The target is a bacterial NTPase.

Target sequence: MKSVNILLTGNPGVGKTTLIQKIIAQINQPAIGFYTVEIRQGRNRVGFEIVTLDGQRGILAHQDFHSSFRVGKYGVNLIDLENIGVVALQKGLQSDSLIVVDEIGKMELFSQKFQKVIWMILDSSNPFLATVTKRPNSVATRIKARKDVQLYEITKSNRNEMVERIVAEICSNKPI

Starting binder sequence: MPLTPEQRAAARERLEQVIRIYRKIRREGKGEDALRAFRSYFRAHAARYRRAGEPELVALLEEALRE

Folding the sequences together gives this model.
């Protein structure tokens, strides 16, 4: 049975997270996974949290978090990523759910456990919807290059039409 | 399943970092969205550690919530 792997890329701030949330709201199947949310203090972005689709939360990164894994000013909390984010994805593999990841990015890709579960999802029969970093990254490049990945670049001009297209692709590929 | 002493110490260290960040945001102000995110984090993790039989970690998180 053919699986669907839909990956979304695009410039920061183009609305990829909002797009994923709109897609999830329109599908009629269970979804599991996580998305990221900025942590803001006033107008300043000071960090990121992980929020699973079933409501669990973790701190993905923060400017004051001490870690040997850093992206810019942010120290990355791999433990929360693995114990909350990766665990949610592993649960998705034990079901027929749509698996959702926002984002396959530099912070998340520091985790070998995260990388491993992403490869397992790509090889699985689960439908997969993810955002992926536009920045250069060797793992992200290999994921984007897979023949079974449908990669879409999201722009301000196409983002509204992409909701319906992607919903249709996910729904038309459900097993009976 | 209970944590090993080593796992518990590592978890405590990470939670103390998160709590220190939370306290800094409270002092600096203009962080209502951030404070809400940290409080949700503390509640969720306290529930997880309570189920895991980790009263020390629960107490740490509950003290941060009382602030």
């Amino acid at each position: 049975m053919k699986s669907v792997n839909i990956l979304l890329t695009g410039n920061p701030g183009v609305g990829k997270t909002t797009l994923i949330q709109k897609i999830i709201a329109q599908i009629n199947q269970p979804a599991i996974g996580f998305y990221t949310v900025e942590i803001r203090q006033g107008r300043n972005r000071v960090g990121f949290e992980i929020v699973t689709l079933d409501g669990q939360r973790g701190i993905l990164a923060h400017q004051d978090f001490h870690s040997s894994f850093r992206v810019g000013k942010y120290g990355v909390n791999l433990i929360d990523l693995e114990n909350i984010g990766v665990v949610a994805l592993q649960k998705g593999l034990q079901s027929d759910s749509l698996i959702v990841v926002d984002e396959i990015g530099k912070m998340e890709l520091f985790s070998q456990k995260f990388q491993k579960v992403i490869w397992m999802i790509l090889d699985s029969s689960n439908p997969f919807l993810a955002t992926v970093t536009k920045r250069p990254n060797s793992v992200a490049t290999r994921i984007k290059a897979r023949k079974d990945v449908q990669l879409y670049e999201i722009t301000k001009s196409n983002r509204n039409e992409m909701v319906e297209r992607i919903v249709a692709e996910i729904c038309s590929n459900k097993p009976i | 399943m209970p944590l090993t002493p080593e796992q518990r110490a590592a978890a405590r260290e990470r939670l103390e970092q998160v709590i220190r960040i939370y306290r800094k945001i409270r002092r600096e102000g203009k962080g209502e969205d951030a404070l809400r995110a940290f409080r949700s984090y503390f509640r969720a993790h306290a529930a997880r550690y309570r189920r895991a039989g980790e009263p020390e970690l629960v107490a740490l998180l509950e003290e941060a919530l009382r602030e």

Every structure and binding outcome here is predicted by computation, and none has been measured.

## Round 1

In the starting design, the first baseline, binder I25 rests against target Q41, while binder R48 grazes target Q56 and N83. What follows from I to N at position 25 plus R to G at position 48?

Prediction: The pair ranks worse and is dropped. No reliable bound arrangement emerges. Lost nonpolar packing or a helix loosened by glycine could be responsible.

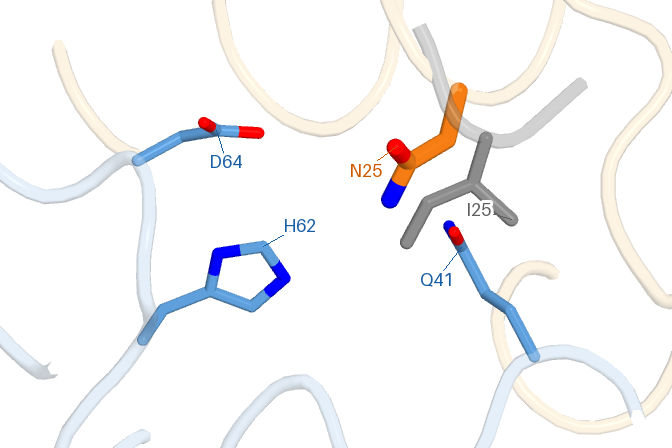
I to N at position 25 is shown with the old side chain gray, the new one orange, and target Q41, H62 and D64 blue. Throughout, dashed lines are the polar contacts of just the one model drawn; the text counts only contacts that most of the models share.

## Round 2

Binder R14, in helix 1, lies against target I79. How does R to M at position 14 fare?

Prediction: It ranks far better and becomes the baseline. M14 nestles among target F65, N77, I79 and D80, although binder K30 loses a backbone hydrogen bond with target G42. Flexible, uncharged methionine probably suits this partly hydrophobic patch better than arginine.

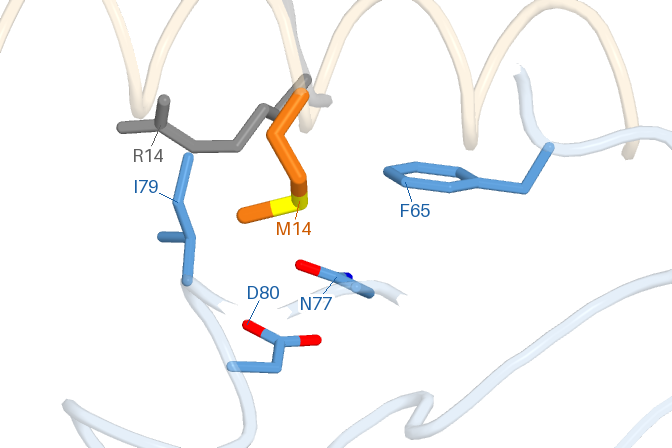
R to M at position 14 appears beside target F65, N77, I79 and D80.

## Round 3

Binder E63, in helix 3, has no consistent target contact. Does E to R at position 63 matter?

Prediction: The rank is about the same, so the baseline stays. R63 also finds no steady partner, which likely explains why the charge reversal is tolerated.

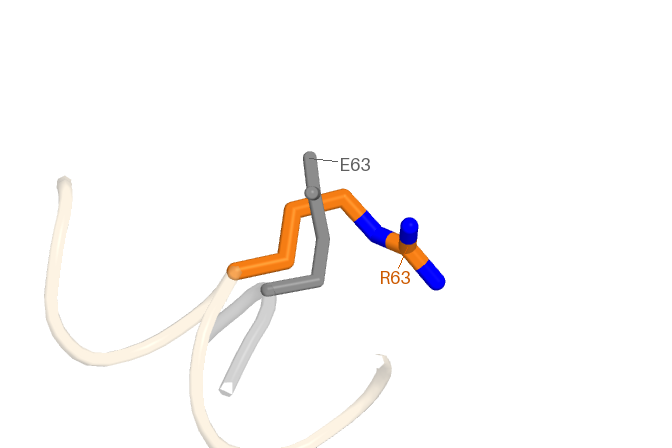
E to R at position 63 has no target residue near enough to draw.

## Round 4

Binder S40, in helix 2, brushes target R57. What does S to R at position 40 do?

Prediction: Modelled binding is essentially unchanged, and the baseline stands. Binder R40 forms a salt bridge with target E49 but also lies against the positive target R57, so attraction and repulsion may cancel.

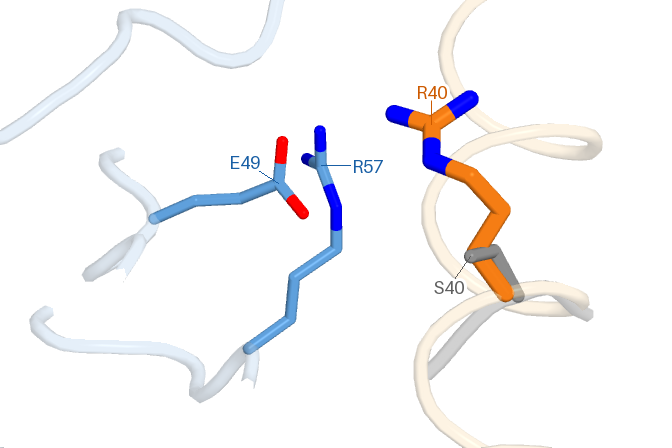
S to R at position 40 is drawn with target E49 and R57.

## Round 5

Binder I21, in helix 1, contacts target H62, D64 and F65, and the backbone of binder loop residue K30 hydrogen-bonds to target Q41. What about I to Q at position 21 with K to T at position 30?

Prediction: Together they are predicted to impair binding severely and are discarded. The binder cannot be placed confidently. Polar glutamine may spoil the packing, but neither mutation is isolated here.

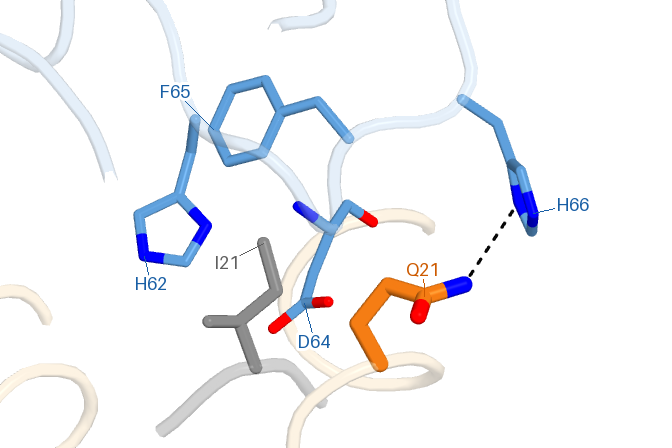
I to Q at position 21 appears with target H62, D64, F65 and H66.

## Round 6

Binder I21 leans on the target loop bearing H62, D64 and F65. How does I to A at position 21 compare?

Prediction: It ranks worse, so isoleucine stays. A21 reaches only target H62, while binder M14 loses target I79 and binder V18 loses target I59. Alanine seems too small to seat the helix fully.

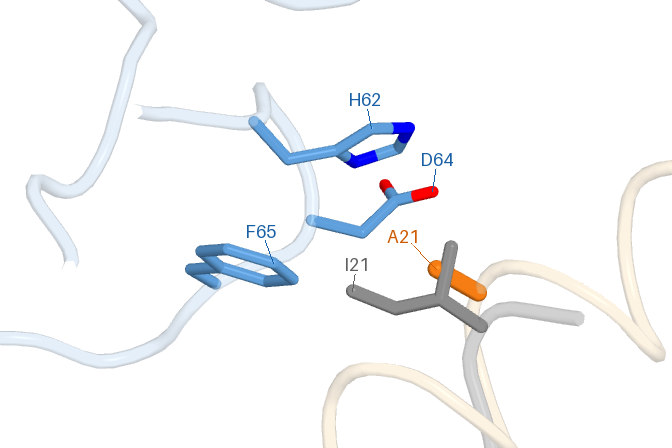
I to A at position 21 is shown near target H62, D64 and F65.

## Round 7

Binder D33, in helix 2, has no steady partner on the target. What comes of D to N at position 33?

Prediction: The variant ranks about level with the baseline and is not kept. N33 only skims target R40, probably too lightly to matter.

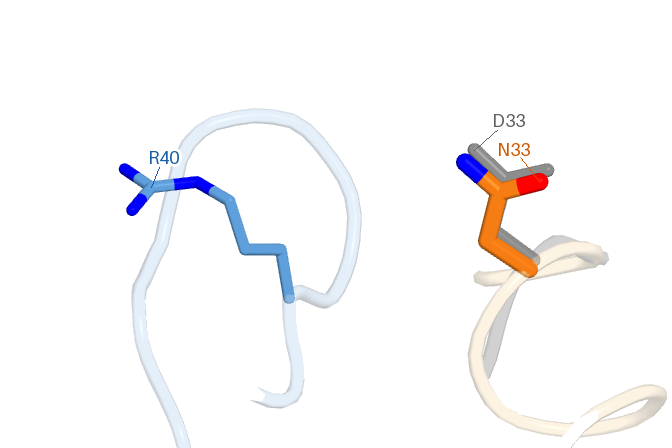
D to N at position 33 appears near target R40.

## Round 8

Binder M14 contacts target F65, N77, I79 and D80. Binder Y41, in helix 2, covers target G58, I59 and D80, hydrogen-bonding to the last. What happens with M to G at position 14 and Y to M at position 41?

Prediction: The combination is predicted to impair binding and is set aside. G14 hardly reaches target F65 and I79, and M41 meets target R57, G58 and I59 without bonding to D80. Either loss could explain the result.

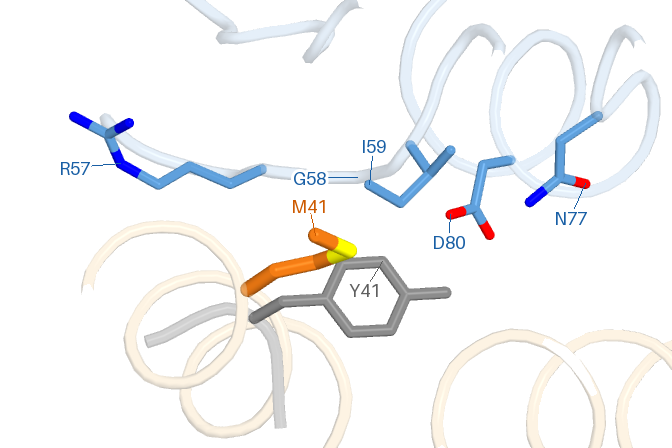
Y to M at position 41 is drawn with target R57, G58, I59, N77 and D80.

## Round 9

Binder R48, in helix 2, lightly touches target Q56, D80, N83 and I84. Where does R to H at position 48 rank?

Prediction: It ranks worse, leaving the baseline intact. H48 makes no lasting contact. Arginine's reach or charge may help, though such faint contacts explain little.

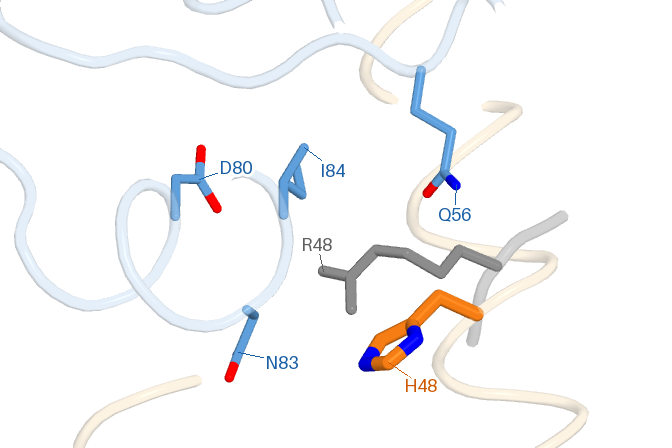
R to H at position 48 appears with target Q56, D80, N83 and I84.

## Round 10

Binder I21 sits against target H62, D64 and F65. What is the effect of I to F at position 21?

Prediction: This mutation ranks far worse and is rejected. No dependable complex is modelled. Since alanine also lost ground, the site probably needs a particular size and shape as well as hydrophobicity.

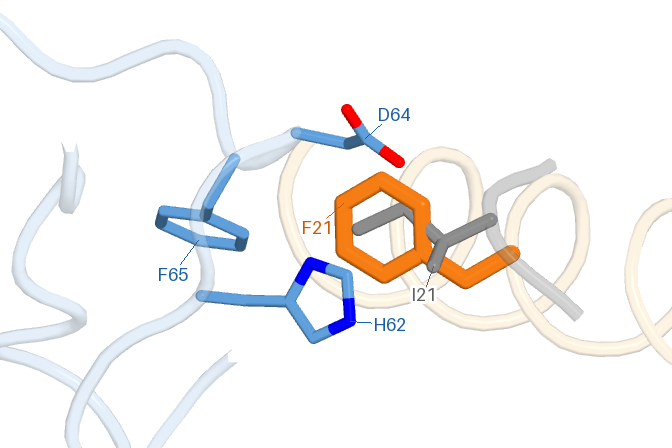
I to F at position 21 is shown beside target H62, D64 and F65.

## Round 11

Binder K24, in helix 1, forms a salt bridge with target D64. How does K to F at position 24 fare?

Prediction: It is predicted to impair binding greatly, so lysine remains. F24 holds no steady contact, suggesting that the charge pair helps anchor the helix.

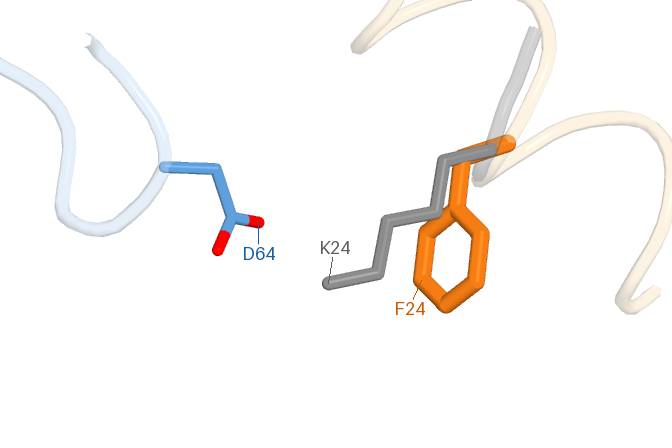
K to F at position 24 is drawn with target D64.

## Round 12

In helix 2, binder S40 grazes target R57 and binder A44 has no consistent contact. What follows from S to R at position 40 with A to S at position 44?

Prediction: The pair is predicted to improve binding and becomes the baseline. Binder R40 again pairs with target E49 beside target R57, while S44 touches R57 and hydrogen-bonds to its backbone. Binder A34 gains a backbone hydrogen bond with target R40, and binder F38 reaches target H62. Arginine alone changed little in round 4, so serine likely makes the difference, perhaps with arginine's help.

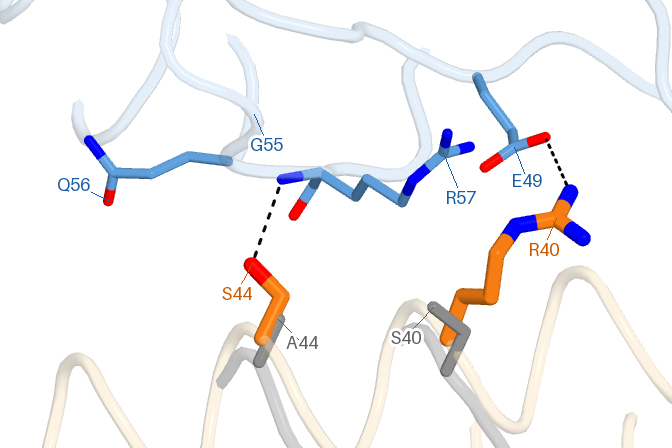
S to R at position 40 and A to S at position 44 appear with target E49, G55, Q56 and R57.

## Round 13

Binder Q17, in helix 1, contacts target F65 and H66, hydrogen-bonding to the H66 backbone. Binder A37, in helix 2, brushes target E49. What about Q to T at position 17 with A to V at position 37?

Prediction: The design ranks worse, and neither mutation is kept. T17 retains only target F65, while V37 meets target I39 and E49. Binder A34 and S44 lose their hydrogen bonds, and binder H45 leaves target I84. Threonine may be too short, or valine may displace helix 2.

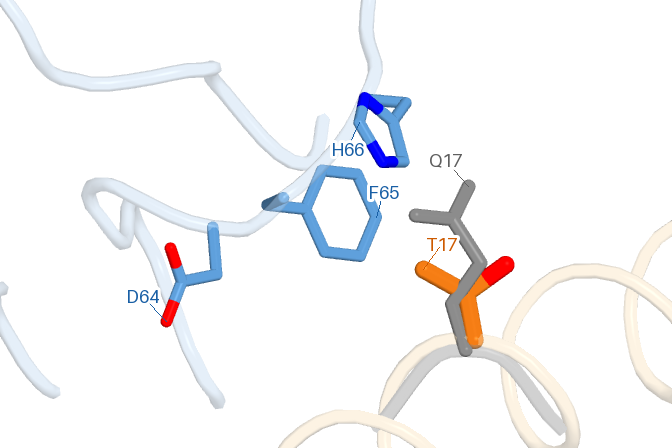
Q to T at position 17 is shown near target D64, F65 and H66.

## Round 14

Binder F38, in helix 2, presses against target I59 and H62. What does F to Q at position 38 do?

Prediction: It ranks far worse and is dropped. Q38 has no stable contact. Binder I25, A34 and R40 lose their links to target Q41, R40 and E49, respectively, although binder R48 gains a hydrogen bond to target N83. The aromatic ring probably seats much of the interface.

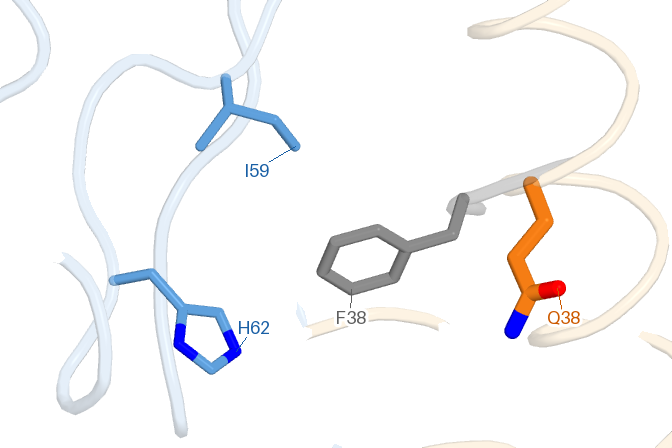
F to Q at position 38 appears beside target I59 and H62.

## Round 15

Binder H45, in helix 2, hydrogen-bonds to the target R57 backbone and touches target I84. How does H to Q at position 45 compare?

Prediction: Glutamine ranks better and joins the baseline. Q45 hydrogen-bonds to target D80 instead. Binder Y41 gains target R57, while binder V18 loses target I59. The flexible amide may find a better-aligned bond with the carboxylate.

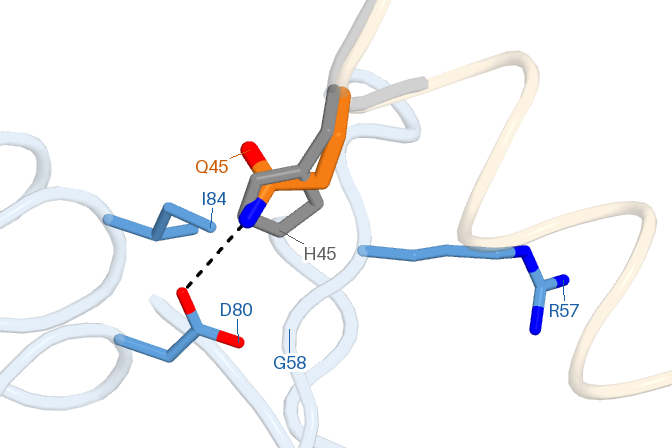
H to Q at position 45 is drawn with target R57, G58, D80 and I84.

## Round 16

Binder A10, in helix 1, just reaches target I79. What comes of A to L at position 10?

Prediction: The rank hardly moves, and alanine stays. Despite its bulk, L10 still only grazes I79, apparently adding little packing.

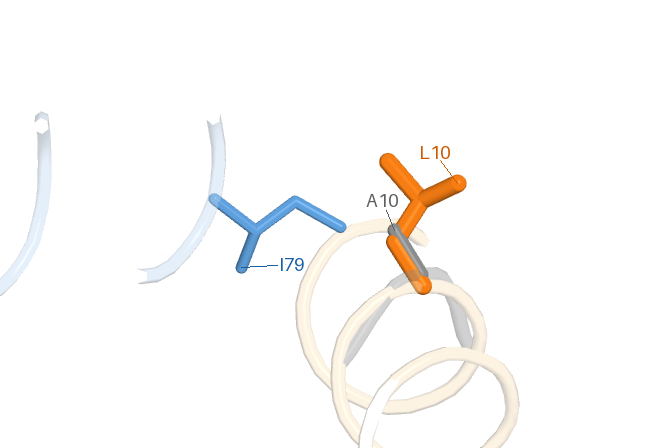
A to L at position 10 appears near target I79.

## Round 17

With binder A10 still skimming target I79, how does A to M at position 10 fare?

Prediction: Expected binding is about the same, so the baseline holds. M10 does settle against I79, but this contact may be too peripheral to count.

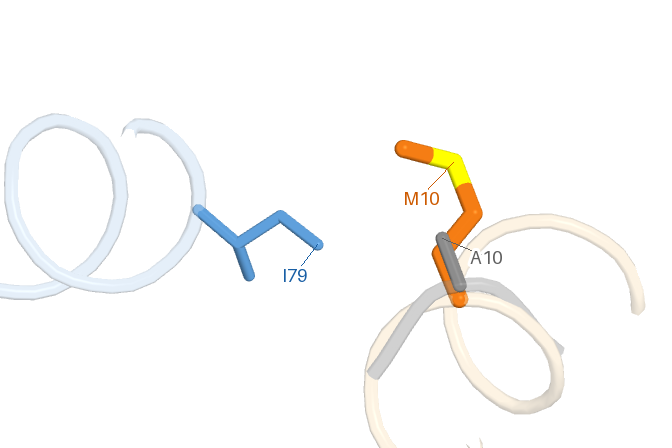
A to M at position 10 is shown beside target I79.

## Round 18

Binder M14 contacts target F65, N77, I79 and D80, while binder R40 pairs with target E49 and lies against target R57. What happens with M to R at position 14 and R to S at position 40?

Prediction: These reversions rank far worse and are rejected. R14 forms a salt bridge with target D80 but misses F65, and binder Q45 loses its bond to D80. S40 keeps only target R57. Rounds 2 and 4 point toward position 14, though position 40 may now contribute too.

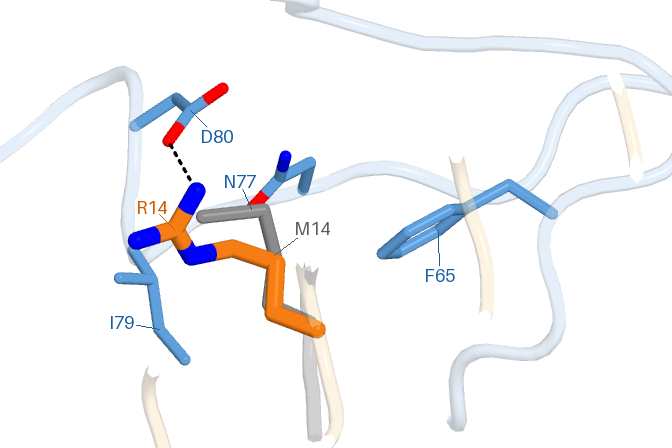
M to R at position 14 appears with target F65, N77, I79 and D80.

## What the predictions favor

The best design comes from round 15 and carries M14, R40, S44 and Q45. It ranks far better than the start, with a confidently predicted interface.

Final sequence: MPLTPEQRAAAREMLEQVIRIYRKIRREGKGEDALRAFRRYFRSQAARYRRAGEPELVALLEEALRE

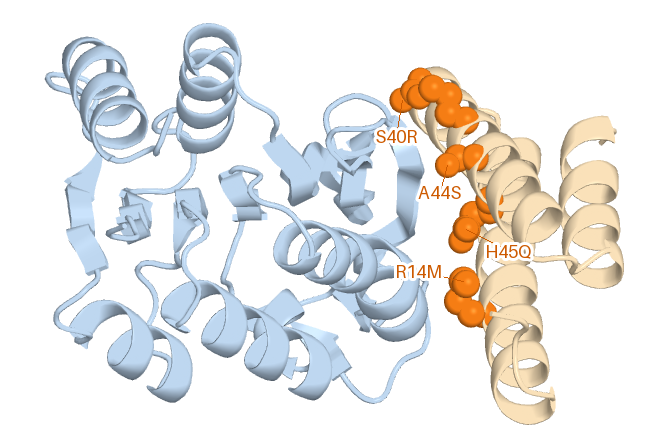
The whole complex shows the target pale blue, the binder pale orange and the mutated side chains as orange spheres.

On binder helix 1, the predictions favor a flexible hydrophobic residue at 14 for target F65 and I79, a medium branched one at 21 for the target H62 loop, and a positive charge at 24 for target D64. On helix 2, they favor an aromatic ring at 38 against target I59 and H62, hydrogen-bond donors at 44 and 45 for the target R57 backbone and D80, and arginine at 48. Binder Q17, I25, R40 and Y41 look worth keeping, though their support comes from paired mutations.

The predictions argue against arginine at 14, shrinking or enlarging 21, an aromatic ring at 24 and a polar amide at 38. The mutations tried at 10, 33 and 63 offer no clear gain.